Researcher: A cysteine on one strand of our target, an N-acetyltransferase from Halobacteria, is surrounded by binder side chains. The binder is an 88-residue helical miniprotein.

Target: MTDSPPSERTTEPTGSIRDADPEDCPALLAIGTALDRQNPELLSVLGGGAGTVLVSEGPDGPAGYLAAVPCGEVVHVAEVAVAPDRRREGRATDLLVTLARRTDADRIRLAVAPDNGPALACYRSVGFSVVGRDDDYFEGEPALIVERSADPGGPDP

Starting binder: SRVEAILRRLADADPNVPDAELRRVAREVIREIEEDRSVRREIREAFRELMAENARLAARLLEILHEVIEEEGIDSDEIMDVLIGQRQ

Predicted complex (target, then binder):
């Protein structure tokens, strides 16, 4: 007989997605240290209205975020990060799906390291496909360019 | 480059730079990124410094870039890869 329901929280589904508030900034910076090239200043710039910062809420506060900038008919995802101990809970998926639902753009675009298999698998699971490769993306470092339509039933049916 | 110098000047600028001037800067940023691959790294670094030193003006420039690109039907892919692109 268990004396309390102690462990169910470790298998909980992801929390809700919301817009970032200014008070989130320290938590998002901490999550983003897992990125190779976090741009801390971008989070503050986008929070002022130039783009979108979405937060995946966890039980103890922010567990992940997405930063994106609309430009023309494309929304460009600059950063997607999930806290290391909150991975494998569908949070990146939920962030990307929420962006797709909310954006007025035609396409969602981001770059991923060719050897980042987990990220590629995640992006494919939410409808992204590889549309190109840039062998000199950051100072000779290769990247795969992945995109999806923002509207799954979009302009192509 | 000329755009690098312009962006560096904006980092120290009065927050009240007119929108018309920022639209001219946006067009210069677009033009140099499209025409000269050799200066893209300089532009990226200058824009990152602008974000660090004058976040409000950086935000205004991004919004104006969106407007110019939308109005003129410009392909934003390489421009945004340079300015804010990250490899996941």
């Amino acid at each position: 007989m268990t004396d309390s329901p102690p462990s169910e929280r470790t298998t909980e589904p992801t929390g809700s997605i919301r817009d970032a508030d200014p008070e989130d900034c320290p938590a998002l910076l901490a999550i983003g240290t897992a990125l190779d090239r976090q741009n801390p200043e971008l989070l503050s710039v986008l929070g002022g209205g130039a783009g979108t910062v979405l937060v995946s809420e966890g039980p103890d506060g922010p567990a992940g975020y997405l930063a994106a900038v609309p430009c023309g008919e494309v929304v460009h995802v600059a950063e997607v990060a999930v806290a290391p101990d909150r991975r494998r809970e569908g949070r990146a998926t939920d962030l990307l799906v929420t962006l797709a639902r909310r954006t007025d753009a035609d396409r969602i675009r981001l770059a991923v390291a060719p050897d980042n298999g987990p990220a590629l698998a995640c992006y494919r699971s939410v409808g992204f496909s590889v549309v190109g490769r840039d062998d000199d993306y950051f100072e000779g470092e290769p990247a795969l360019i992945v995109e999806r339509s923002a509207d799954p039933g979009g302009p192509d049916p | 480059s000329r755009v690098e110098a312009i962006l560096r000047r904006l980092a120290d600028a009065d927050p009240n730079v007119p929108d018309a001037e920022l639209r001219r800067v946006a067009r210069e940023v677009i033009r140099e990124i499209e025409e000269d691959r050799s200066v893209r790294r300089e532009i990226r670094e200058a824009f990152r410094e602008l974000m660090a030193e004058n976040a409000r003006l950086a935000a205004r420039l991004l919004e104006i870039l969106h407007e110019v690109i939308e109005e003129e039907g410009i392909d934003s892919d390489e421009i945004m890869d340079v300015l804010i692109g990250q490899r996941q």

Modeller: That is the target's Cys71, met by binder helices 4 and 5. Helix 3 covers target Leu42 and Val45, and the binder's tail reaches target Ala111. All structures and binding effects here, however plausible, are only predictions. Each candidate is compared with the best design so far, and only gains are kept.

Researcher: Quick sanity check on Q88N: gain, loss, or wash?

Modeller: A predicted wash. The shorter amide at the binder's tip keeps its hydrogen bonds to the backbone of target Ala78 and Val80. It loses target Val112 and Asn116 but adds a bond to Ala111, which may compensate.

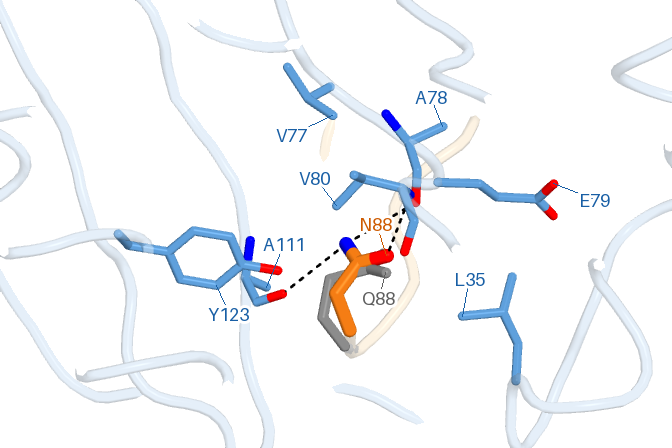
Q88N near target Ala78, Val80 and Ala111, with the old side chain gray, the new one orange and target residues blue. Dashes in these pictures mark polar contacts in a single prediction; some don't hold up in repeat predictions, and the text doesn't count them.

Researcher: Is the H66R variant predicted to bind more strongly?

Modeller: Yes, it appears to, and it is carried forward. In helix 4, histidine hydrogen-bonds to the backbone of target Gly72. Arginine bonds instead to the backbone of target Ala50 and Pro70, and its long stem adds contact with Val69, plausibly a snugger fit. Binder Arg44 also gains a salt bridge to target Glu139.

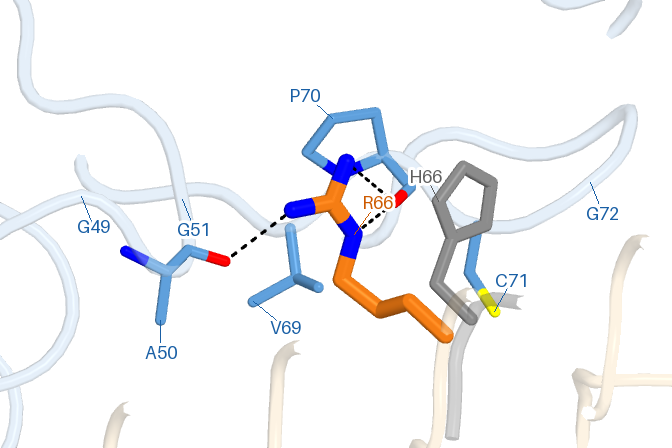
H66R near target Ala50, Val69, Pro70 and Cys71.

Researcher: Could A59V weaken the interaction?

Modeller: Yes, the predicted loss is large. Ala59 in helix 4 only grazes target Val45 and Ala50. With valine, no reliable bound arrangement emerges, so the cause is unclear.

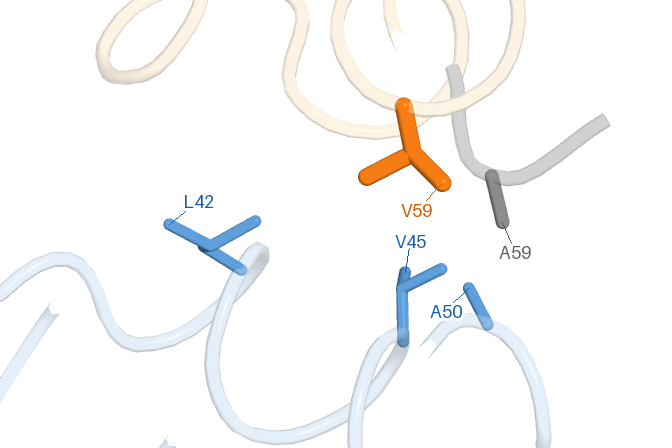
A59V near target Val45 and Ala50.

Researcher: I69Y with G85F: gain, loss, or wash?

Modeller: A large predicted loss. Tyr69 touches target Cys71 just as isoleucine does. Gly85 in the tail scarcely meets the target, whereas phenylalanine lies against its His76, Arg109 and Ala111. The ring may displace its neighbours, but neither mutation can be blamed alone.

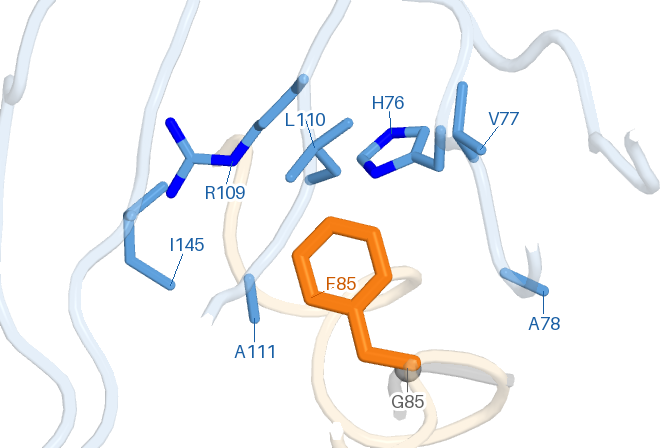
G85F near target His76, Arg109 and Ala111.

Researcher: Is the variant with D77A and V82L predicted to bind more strongly?

Modeller: No, it appears weaker. Both sit in helix 5. Alanine gives up Asp77's salt bridges to target Arg107 and Arg109, and leucine loses Val82's contact with target Phe138. Either loss could matter.

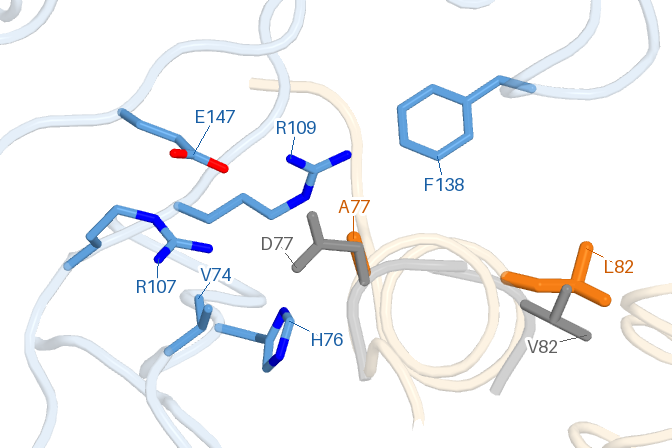
D77A and V82L with target Arg107, Arg109 and Phe138.

Researcher: Could D12G with R66I weaken the interaction?

Modeller: Unlikely; the pair should strengthen it, and both are carried forward. Position 12 in helix 1 has no lasting target contact either way. Ile66 gives up arginine's hydrogen bonds but stays against target Val69 and Cys71. A compact hydrophobic side chain may suit that nonpolar patch, though the credit cannot be divided.

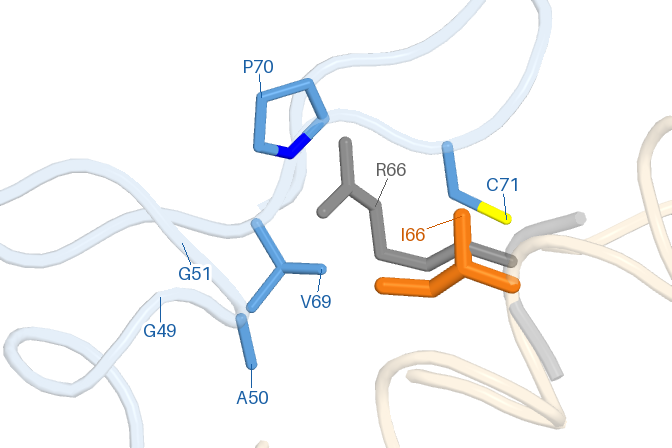
R66I near target Val69 and Cys71.

Researcher: Quick check on I66R with Q88N: gain, loss, or wash?

Modeller: A predicted loss. Arg66 recovers its bonds to the target backbone, while Asn88 loses target Val112 and Asn116. Since Q88N alone was neutral earlier, suspicion falls on removing isoleucine, but that comparison involved a different design.

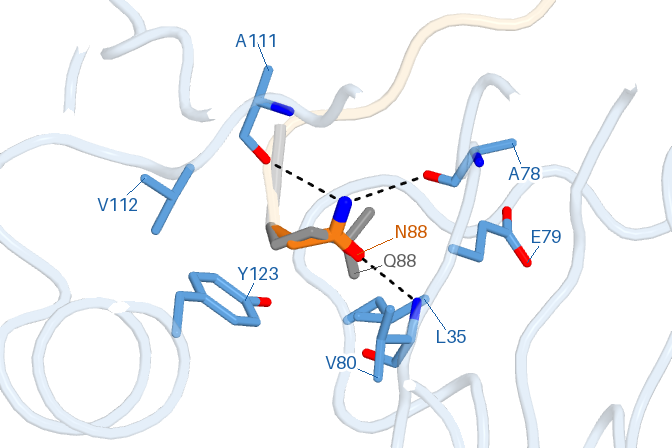
Q88N near target Glu79, Ala111 and Val112.

Researcher: Is the variant with E42D and Q88N predicted to bind more strongly?

Modeller: No, it appears weaker. Neither acid at position 42 in helix 3 holds onto the target. Asn88 again loses target Val112 and Asn116, and binder Gln86 loses its hydrogen bond to target Glu79. The shorter tip may carry a cost in this design, though E42D could contribute.

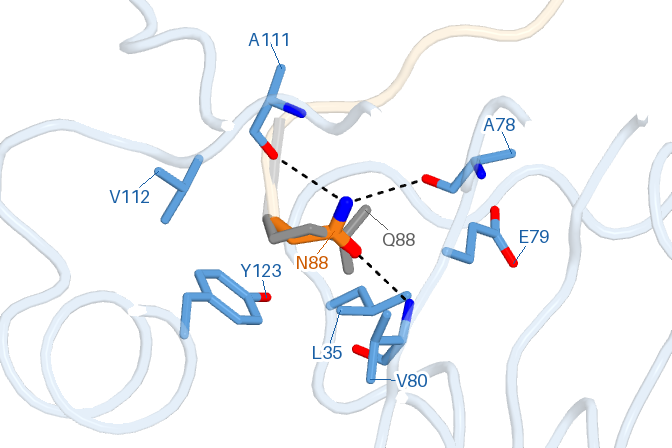
Q88N near target Ala78, Val80 and Val112.

Researcher: Could R44N with Q86T weaken the interaction?

Modeller: Yes, it likely does. Asn44 in helix 3 still touches target Phe138 and bonds to Arg37, but being neutral it cannot keep the salt bridge to Glu139. In the tail, Thr86 trades target Glu79 for the backbone of Ala78. The new bonds apparently fail to repay the old.

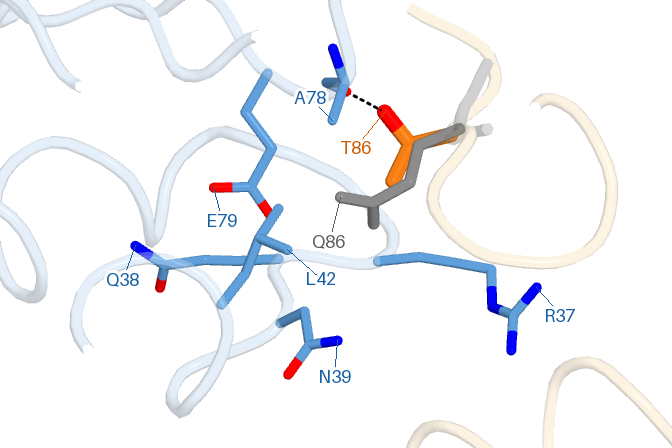
Q86T near target Ala78 and Glu79.

Researcher: A55L with A59V: gain, loss, or wash?

Modeller: A predicted loss. In helix 4, Leu55 rests against target Ser44 and Val45, which alanine only brushes, and Val59 keeps alanine's contact with Val45. The salt bridges to target Arg107 and Glu139 disappear, so the added bulk may shift the binder.

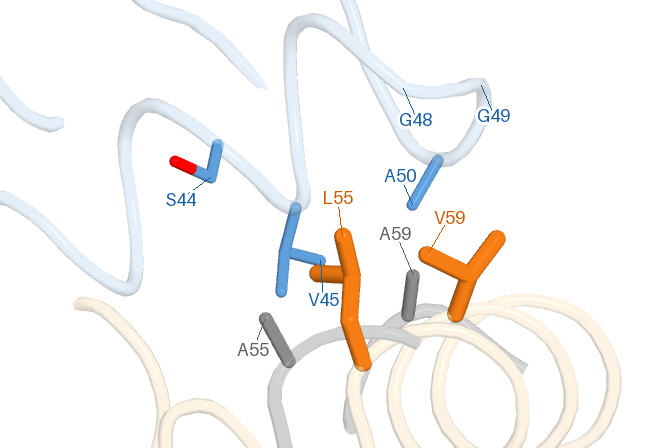
A55L and A59V near target Ser44 and Val45.

Researcher: Is the variant with A58Y and D77E predicted to bind more strongly?

Modeller: No, it appears much weaker. Tyr58 in helix 4 makes little more contact than alanine, while binder Met51 slips off target Val45. Glu77 keeps the salt bridge to target Arg107 but loses the one to Arg109. Either the ring or the longer acid could be responsible.

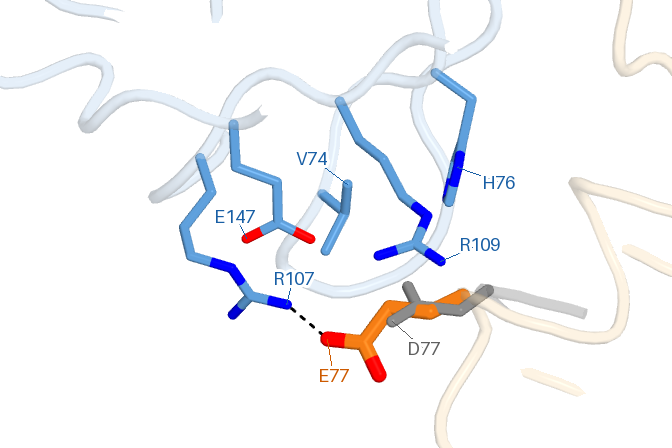
D77E near target Arg107 and Arg109.

Researcher: Could L65I weaken the interaction?

Modeller: Unlikely; predicted binding stays similar. Neither side chain at this helix 4 position has a lasting target contact, and both are hydrophobic and alike in size.

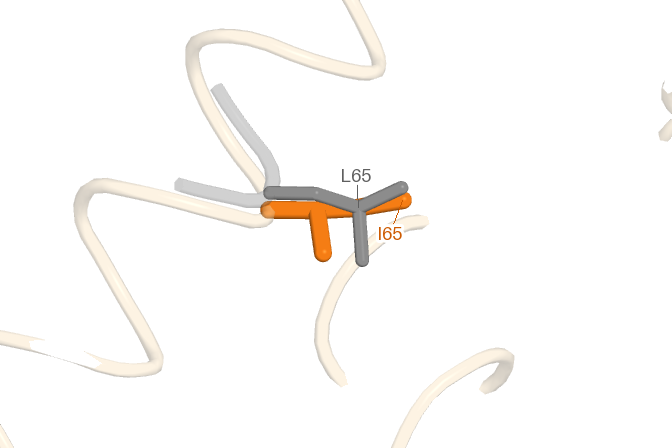
L65I, with no target residue close enough to draw.

Researcher: Quick check on D77Y: gain, loss, or wash?

Modeller: A predicted loss. Tyrosine lies against target Val74, His76 and Arg109, and replaces an awkward like-charge approach to Glu147 with a hydrogen bond. Yet it forfeits the salt bridges to target Arg107 and Arg109, suggesting that charge pairing is worth more here than added surface.

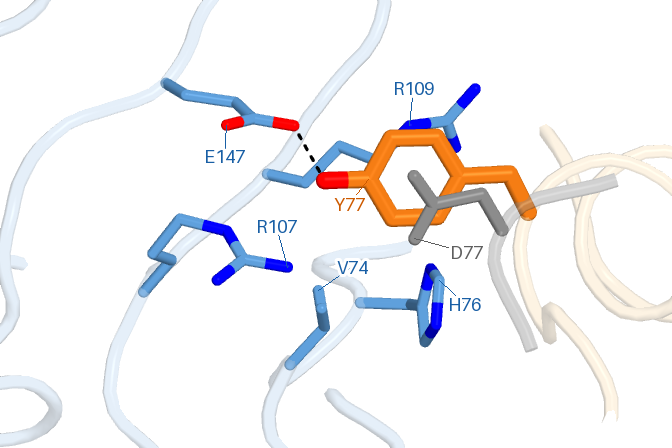
D77Y near target His76, Arg107, Arg109 and Glu147.

Researcher: Is the A59V variant of the current design predicted to bind more strongly?

Modeller: No, it appears comparable. Valine touches target Val45 as alanine does. Its earlier large loss came before D12G and R66I, so its effect seems to depend on context. This also points to Leu55 as the likelier burden in the pairing with A55L.

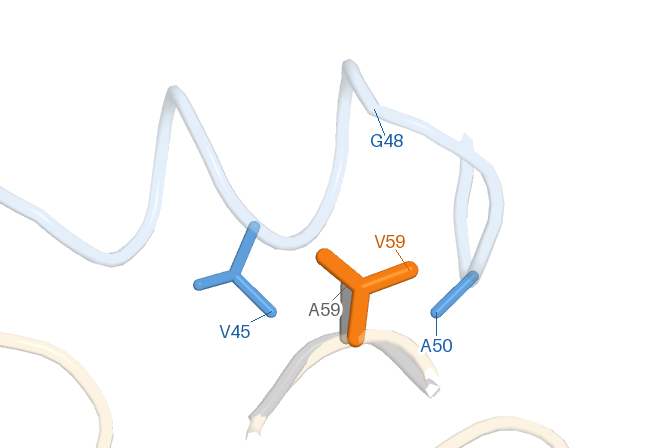
A59V near target Val45, Gly48 and Ala50.

Researcher: Could A59G with Q86W weaken the interaction?

Modeller: Yes, the predicted loss is large. Gly59 all but loses target Val45, and glycine tends to destabilize helices. Trp86 abandons target Glu79 for Ala111, Tyr137 and Phe138, while binder Val82 loses Phe138. Either mutation, or both, could account for it.

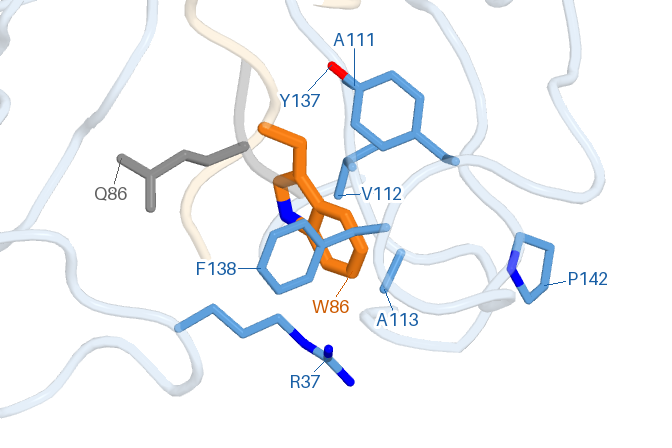
Q86W near target Ala111, Tyr137 and Phe138.

Researcher: M51H: gain, loss, or wash?

Modeller: A large predicted loss. Met51 in helix 3 spans target Leu42 and Val45, whereas histidine reaches only Leu42, and neighbouring Ala52 loses target Glu41. A rigid, polar ring probably fits this greasy surface less well than flexible methionine.

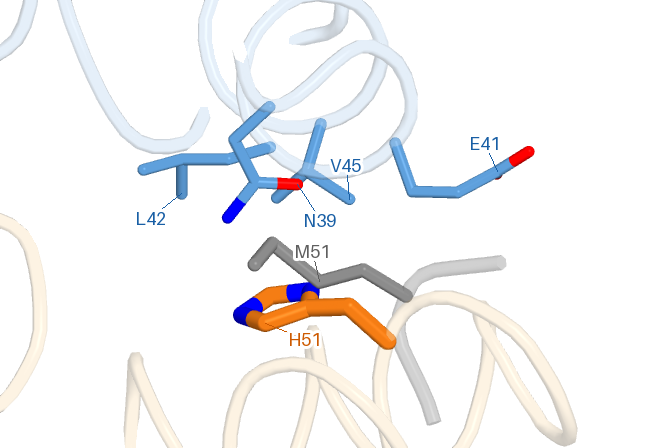
M51H near target Glu41, Leu42 and Val45.

Researcher: Is the variant with R40W and G85W predicted to bind more strongly?

Modeller: No, it appears weaker. Position 40 barely reaches the target with either side chain. Trp85 gains contact with target Ala111, Tyr137 and Ile145, but binder Gln86 loses its bond to target Glu79. Both candidates with a ring at 85 fare worse, hinting that the tail needs glycine's flexibility, though each carries a second mutation.

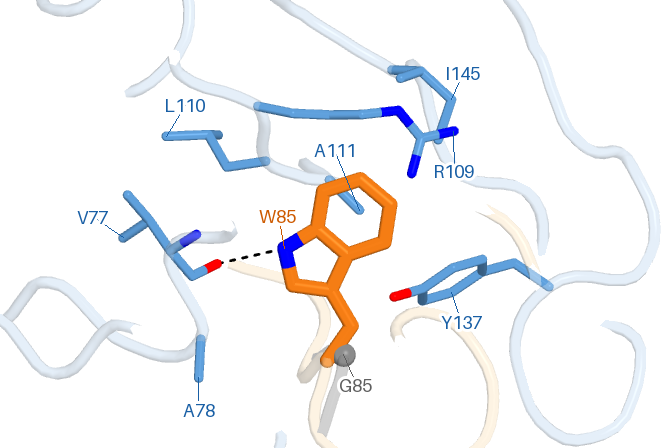
G85W near target Ala111, Tyr137 and Ile145.

Researcher: Could I66F weaken the interaction?

Modeller: Yes, the predicted loss is large. Phenylalanine touches target Val69 and Cys71 just as isoleucine does, but binder Leu62 loses target Ala50. The broad ring may push helix 4 away, so being hydrophobic seems insufficient here.

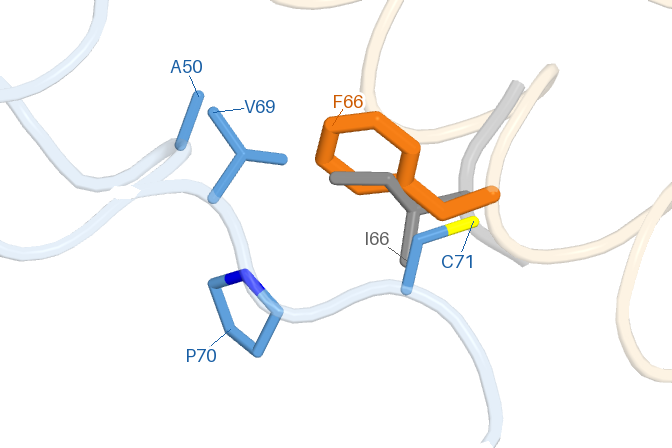
I66F near target Ala50, Val69 and Cys71.

Researcher: Which design comes out best, and what does this target want?

Modeller: The one carrying D12G and H66I relative to the start. It is predicted to bind better, with a confidently modelled interface.

Final binder: SRVEAILRRLAGADPNVPDAELRRVAREVIREIEEDRSVRREIREAFRELMAENARLAARLLEILIEVIEEEGIDSDEIMDVLIGQRQ

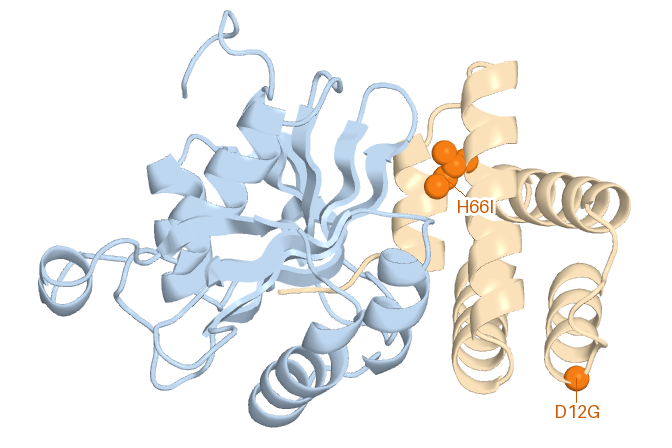
The final complex, with the target pale blue, the binder pale orange and side chains that differ from the start as orange spheres.

The predictions favor nonpolar side chains that fit without crowding: Met51 across target Leu42 and Val45, and Ile66 against target Val69 and Cys71, although isoleucine's gain comes together with D12G. Binder Met80 and Ile84 also cover this surface, but are never varied.

Around it, they favor matched charges: Asp77 facing target Arg107 and Arg109, and probably Arg44 facing target Glu139, a bridge missing from many weaker candidates. In the tail, they lean toward keeping Gly85, Gln86 for target Glu79, and Gln88 for its hydrogen bonds to the target backbone.

They disfavor aromatic rings at binder positions 51, 66 and 77 and, less certainly, extra bulk at 55, 58, 85 and 86. Several of these add contacts yet lower predicted binding, so fit appears to matter more than size.